Substitutions in a minibinder for a Paenibacillus CBM-cenC protein

A loop phenylalanine, touched by two binder helices, marks this site on the target, a CBM-cenC domain-containing protein from Paenibacillus. Nothing here is measured: all structures and effects on binding are a model's predictions.

Target sequence: MKPKKAGKSTTTVRRGMNRSPIQSHTLKKKKILPTQAVVRNGGFEDQDLTPWIANVSNVTGQIFITRTNPHSGNQAVRISANPGHSVSLRQTISDLSRGRRYRVTFWVRNLIRPFGGRLQISLGEQTYTIQLNSLPSSQYERVSRTFSISGNSGTVSRDLVFRVTAQDAFATILLDDVSISRLR

Starting 72-residue binder: SEEEEIEELHLELQILFKIYRAKKKKGLIPKSKKIERQIKAIYKVERLVFKKGVTPKRLRKSIKIAKKILAQ

Here is the predicted structure of the unmutated complex.
């Protein structure tokens, strides 16, 4: 069973002795049973990239959380591939319903235009490719792509992957506000 | 902040490398062992900027050298 990430709040009740009837409040249990897929840390607002996994080395590029020019909030992720290399950022998405379609939405900005290079977005084995020189440098662009989960019933986990590939020059982007929703 | 300045200078250096590689591909960079050494050293700075604590001063020096190479 997947552990539910719900912040359990424990409330220490202090009784007021000055009159008010002491009400026993049910702790506000805003537990949303995870019946739908979610991207965790999709806004990159956490202290680090967890649960995202970066595939990057000194030879291939850099991936780090930045406070410079986020789309929303205070942080985004900066992804850079060295010439001739690829880097990727991935997260396993659980609770994908077989037979359903999902829309992945993200905000992206190409910091170095014009480039030869590409951004690939995958969910499982399905992959879309965006040429980096089609992405704006002065602002974020919202991008959505639809993915089908094969099969008839049950749930499955698939990797959501953002891969940046550089050609003759560095390929450097900002990525923020990654989300997933189920289509009908 | 110094962190933001390093990120901006790093990006500027990456842009200069894009220009350098485009000009080199077109044969517009003089063949010179000095230029090759300078480019290799600057590439090392770019590769290590977030791992070795490269300073804004070192980044600015690298940018200045790259711009001089491109102006030839």
């Amino acid at each position: 069973m997947k552990p539910k990430k719900a912040g359990k709040s424990t409330t220490t009740v202090r009784r007021g002795m000055n009159r008010s009837p002491i009400q026993s409040h049910t702790l506000k249990k805003k537990k949303i049973l995870p019946t739908q897929a979610v991207v965790r840390n999709g806004g990159f607002e956490d202290q680090d990239l967890t649960p995202w996994i970066a595939n990057v080395s000194n030879v291939t590029g850099q991936i780090f959380i930045t406070r410079t020019n986020p789309h929303s909030g205070n942080q985004a992720v900066r992804i850079s591939a060295n010439p001739g290399h690829s880097v990727s950022l991935r997260q396993t998405i659980s609770d994908l319903s077989r037979g359903r379609r999902y829309r992945v939405t993200f905000w992206v900005r190409n910091l170095i235009r014009p480039f030869g290079g590409r951004l690939q977005i995958s969910l499982g084995e399905q992959t879309y490719t965006i040429q980096l020189n089609s992405l704006p440098s002065s602002q974020y662009e919202r991008v959505s792509r639809t993915f089908s989960i094969s099969g008839n019933s049950g749930t499955v986990s698939r990797d959501l992957v953002f891969r940046v590939t550089a050609q003759d020059a560095f390929a450097t982007i900002l990525l923020d506000d990654v989300s997933i929703s189920r289509l009908r | 902040s110094e962190e933001e300045e390093i990120e901006e200078l790093h990006l500027e250096l990456q842009i200069l490398f894009k220009i350098y590689r485009a000009k080199k591909k077109k044969g517009l960079i003089p063949k010179s062992k000095k230029i090759e050494r300078q480019i290799k050293a600057i590439y090392k700075v770019e590769r290590l900027v977030f791992k070795k604590g490269v300073t804004p001063k070192r980044l600015r020096k690298s940018i200045k050298i790259a711009k001089k190479i491109l102006a030839q």

That phenylalanine is the target's F170. Every substitution is in the binder, and each mutant is made from and compared with the baseline, the best design so far. Substitutions carry forward only where stated.

What is the expected affinity change for H to N at position 10 with F to L at position 50?

Result: A large decrease. In the baseline, H10 on helix 1 hydrogen-bonds to target Q62 and R78, while loop residue F50 rests against target Q62 and F64. The mutant cannot be placed reliably, and either smaller side chain could be responsible.

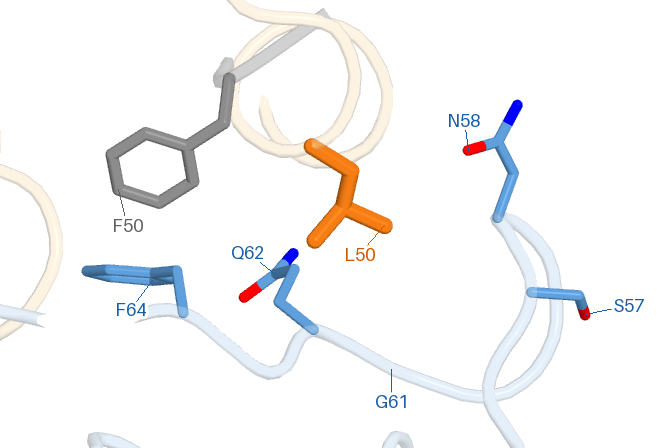
F to L at position 50, overlaid on the baseline pose, with the old side chain gray, the new orange, and target residues including Q62 and F64 blue. Only one of the repeated predictions is pictured each time, with dashes for its possible hydrogen bonds; the description keeps to bonds found in a majority of the models.

Is E to Q at position 3 with F to L at position 17 likely to strengthen binding?

Result: Yes, likely, and this mutant becomes the baseline. On helix 1, position 3 makes no lasting target contact either way, and L17 meets target F170 as phenylalanine does. The contacts do not explain the gain.

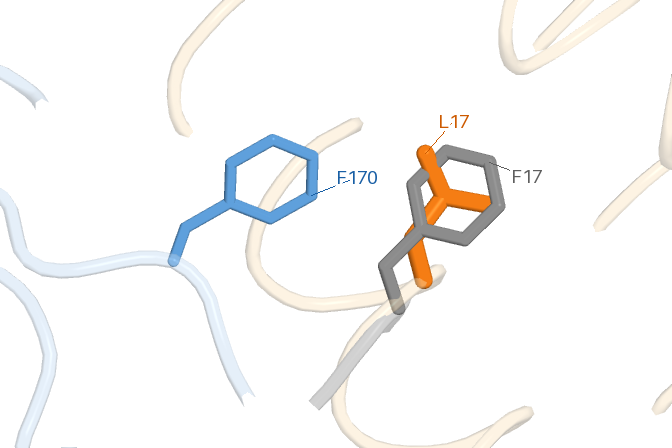
F to L at position 17, beside target F170.

Does K to N at position 25 with E to Q at position 46 reduce affinity?

Result: No, predicted affinity increases, and both substitutions are kept. Position 25 loses its salt bridge to target D168. On helix 2, Q46 still contacts target Q62 and F170 and adds a hydrogen bond to target N82. The neutral amide may suit this spot better, though neither substitution is isolated.

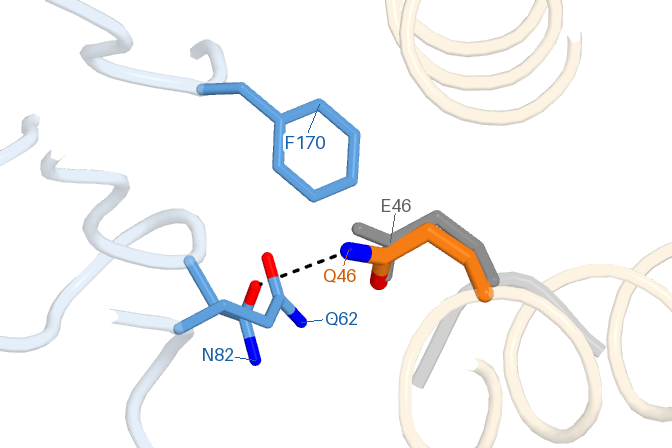
E to Q at position 46, with target Q62, N82 and F170.

How does I to M at position 42 with G to K at position 53 compare with the baseline?

Result: It probably underperforms by far. Neither I42 on helix 2 nor G53 in a loop steadily touches the target, and the mutant has no dependable bound structure. Contacts offer no explanation; the binder's own fold may be disturbed.

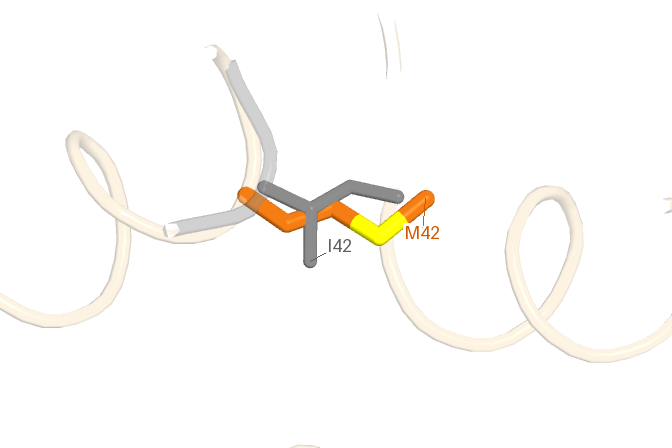
I to M at position 42, overlaid on the baseline pose, with no target residue near enough to draw.

What is the effect on affinity of K to N at position 18?

Result: Modelled affinity increases, giving a new baseline. On helix 1, K18 touches target A169 and hydrogen-bonds to the backbone of target R113. N18 bonds to the target's F170 backbone instead and nestles against its F115, A169 and F170. The short amide apparently fits these loops better.

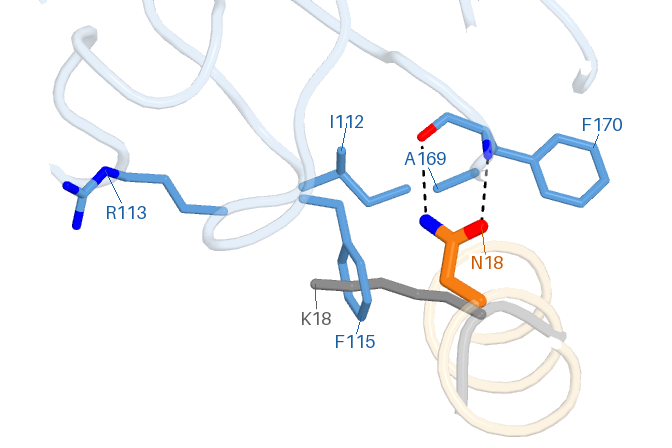
K to N at position 18, with target R113, F115, A169 and F170.

Is Q to N at position 14 with R to L at position 47 an upgrade?

Result: No, it is a predicted downgrade. Position 14 loses its hydrogen bonds to target strand residues S80 and T172, plausibly because asparagine is too short. L47 only grazes target N58, where arginine packs, and binder Q46 loses its hydrogen bonds too.

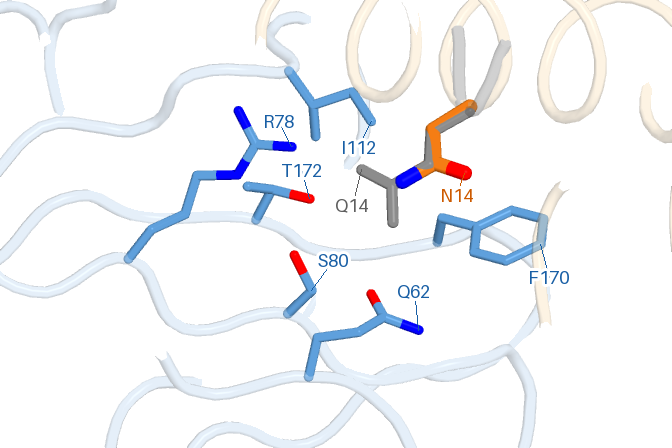
Q to N at position 14, with target S80, F170 and T172.

What affinity change is expected for N to F at position 25 with V to I at position 49?

Result: None to speak of, so the baseline stays. N25 only brushes target D168, and F25 finds no stable partner. Valine and isoleucine at position 49 both lean on target Q62.

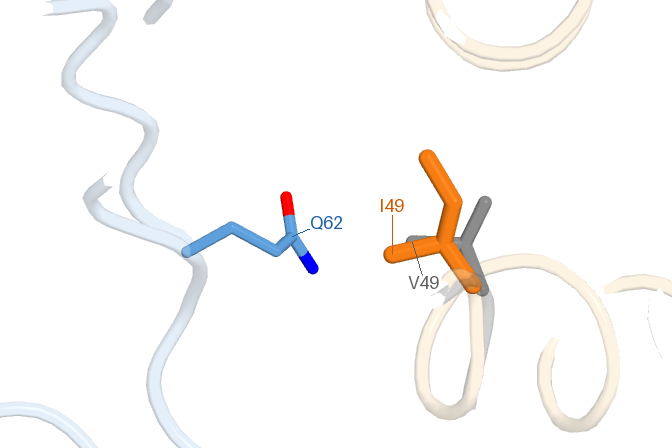
V to I at position 49, beside target Q62.

Is I to V at position 35 with G to K at position 53 likely to strengthen binding?

Result: No, it is probably neutral. Neither position engages the target before or after. Since K53 is tolerated here, methionine at position 42 seems the likelier cause of the earlier large drop.

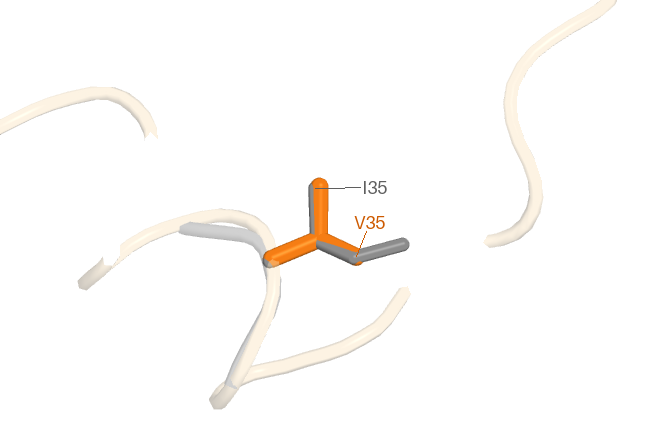
I to V at position 35, with no target residue near enough to draw.

Does H to S at position 10 with N to K at position 18 reduce affinity?

Result: Yes, computed affinity falls sharply. S10 scarcely reaches histidine's partners, target Q62 and R78, and K18 lacks the bond to target F170's backbone. Lysine already ranks below asparagine here, but the size of the drop suggests serine also costs something.

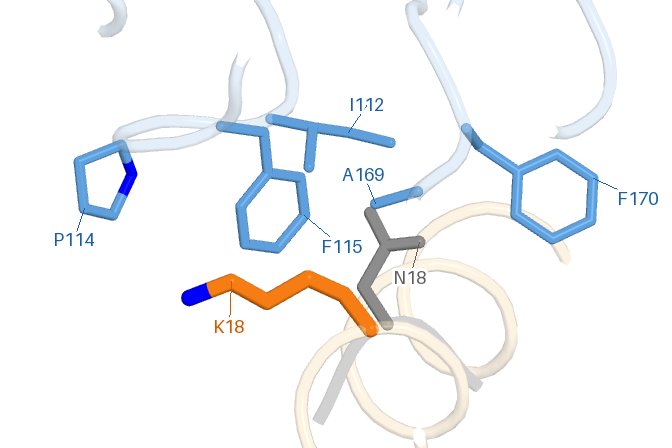
N to K at position 18, with target F115, A169 and F170.

How does Q to E at position 14 with N to A at position 18 fare against the baseline?

Result: It probably underperforms. E14 retains the hydrogen bonds to target S80 and T172, whereas A18 touches only target F115. Losing the asparagine is a plausible cause, although the new charge may contribute.

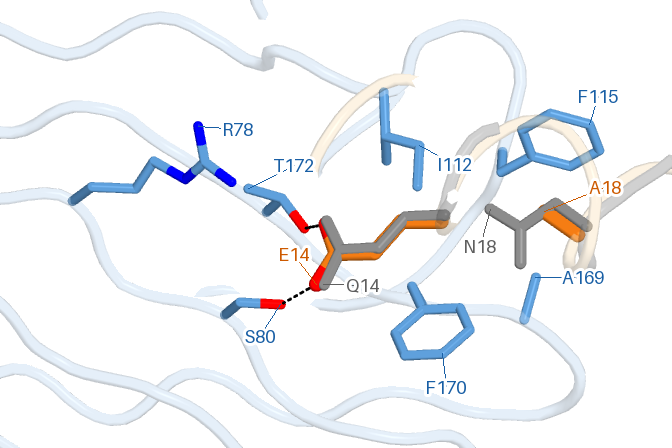
Q to E at position 14 and N to A at position 18, with target S80, F115, F170 and T172.

What does Q to D at position 46 with R to K at position 47 do to affinity?

Result: Predicted affinity decreases greatly. The shorter, charged D46 loses the hydrogen bond to target N82. K47 hardly meets target N58, and binder L48 loses that contact too, suggesting a looser hold by helix 2.

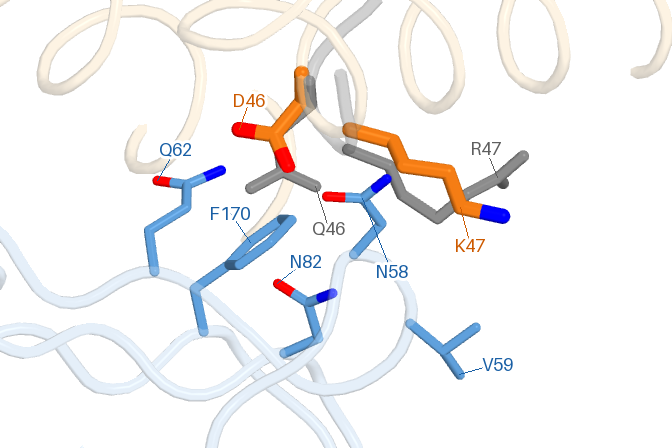
Q to D at position 46 and R to K at position 47, with target N58, Q62, N82 and F170.

Is H to N at position 10 with N to K at position 18 an upgrade?

Result: No, it is a large predicted downgrade. The baseline residues hydrogen-bond to target R78 and F170, but the mutant's placement is too uncertain to describe. Each mutant replacing H10 fares far worse, though always alongside another substitution.

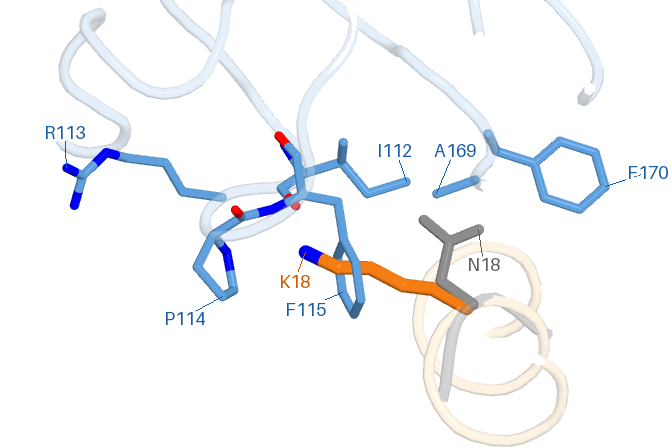
N to K at position 18, overlaid on the baseline pose near target F115, A169 and F170.

What is the expected affinity change for L to R at position 17 with F to Y at position 50?

Result: A large decrease. R17 still lies against target F170, while Y50 keeps target F64 but loses target Q62. Binder H10 and Q46 also lose contacts. Both substitutions add polarity at packing positions, which may be the cost.

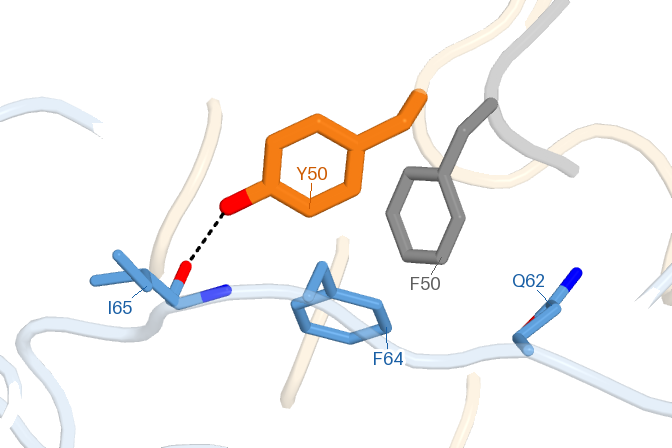
F to Y at position 50, with target Q62, F64 and I65.

Is L to E at position 11 likely to strengthen binding?

Result: No, it probably weakens it. L11 sits against target L111 and T172. E11 keeps the former and gains a salt bridge to target R78, which apparently does not repay placing a charge beside a hydrophobic loop.

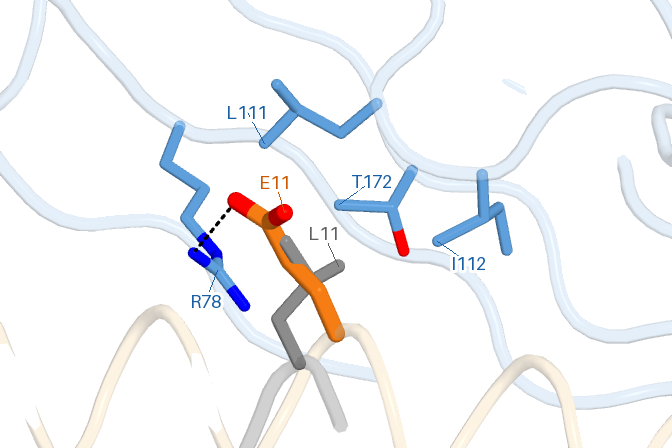
L to E at position 11, with target R78, L111, I112 and T172.

Does I to K at position 15 with N to L at position 18 reduce affinity?

Result: Yes, modelled affinity decreases. K15 largely gives up isoleucine's packing against target I112. L18 touches target I112, F115, A169 and F170, but its side chain cannot hydrogen-bond to their backbone. Either loss could matter.

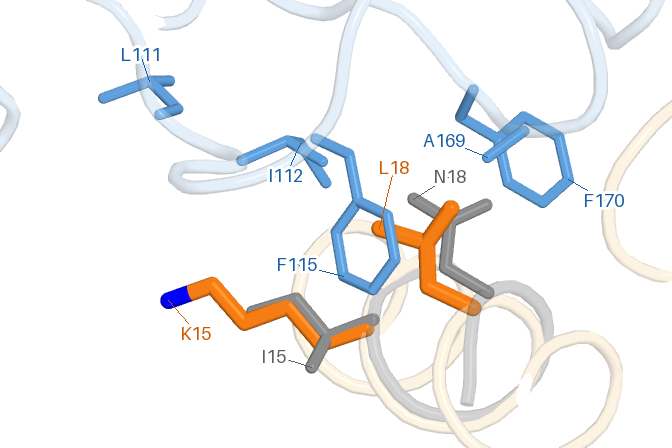
I to K at position 15 and N to L at position 18, with target I112, F115 and F170.

How does E to T at position 8 compare with the baseline?

Result: It probably matches it. Neither side chain makes a lasting target contact, consistent with a tolerant spot on helix 1.

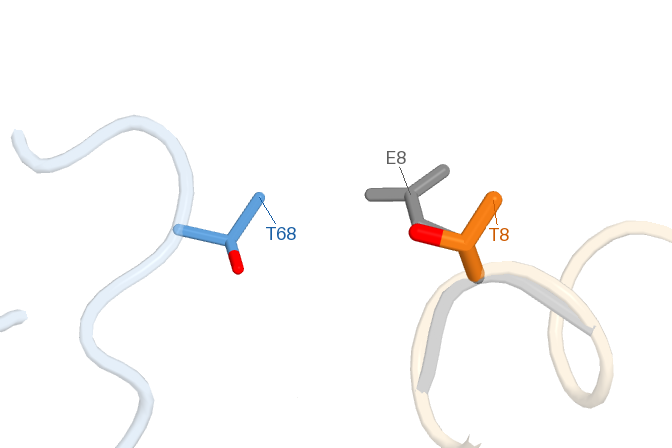
E to T at position 8, near target T68.

What is the effect on affinity of N to Y at position 18?

Result: Predicted affinity decreases. Y18 still meets target F115 and A169 but loses both the packing and the backbone bond with target F170. Binder R21 also leaves target P83. Bulk seems a poor replacement for a well-placed amide.

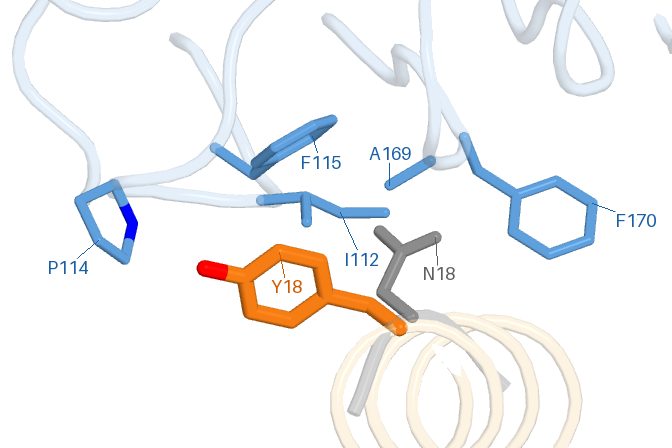
N to Y at position 18, with target F115, A169 and F170.

The best design overall carries E to Q at position 3, F to L at position 17, K to N at position 18, K to N at position 25 and E to Q at position 46. It is predicted to bind far better than the start, with a confidently modelled interface.

Final sequence: SEQEEIEELHLELQILLNIYRAKKNKGLIPKSKKIERQIKAIYKVQRLVFKKGVTPKRLRKSIKIAKKILAQ

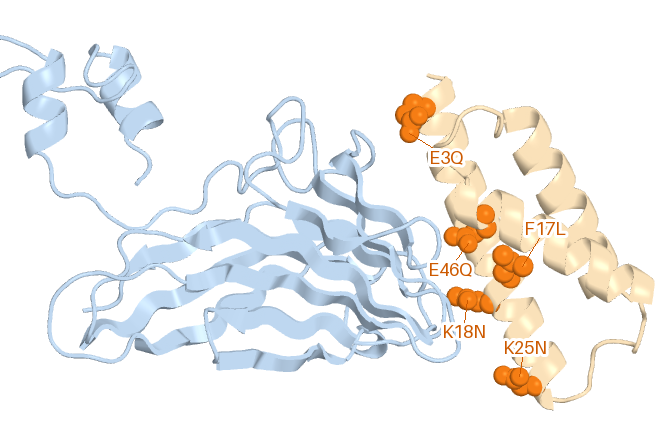
The final complex, target pale blue and binder pale orange, with side chains that differ from the start as orange spheres.

The predictions favor a binder that surrounds target F170 with Q14, L17, N18, Y43 and Q46. Amides of suitable length recur: asparagine at position 18 for the target's backbone, the best-supported choice, and, on evidence from paired substitutions, glutamine at 14 for target S80 and T172 and at 46 for target N82.

Around these, they favor H10 against target Q62 and R78, hydrophobic L11 and I15 against target L111 and I112, R47 on target N58, and F50 over target Q62 and F64. Binder E7 hydrogen-bonds to target T66 and T68 but, like R21 and Y43, is never varied. The predictions argue against shorter side chains at positions 10, 14 and 46, charge at 11 and perhaps 15 and 17, and probably methionine at 42, even though that position makes no steady contact.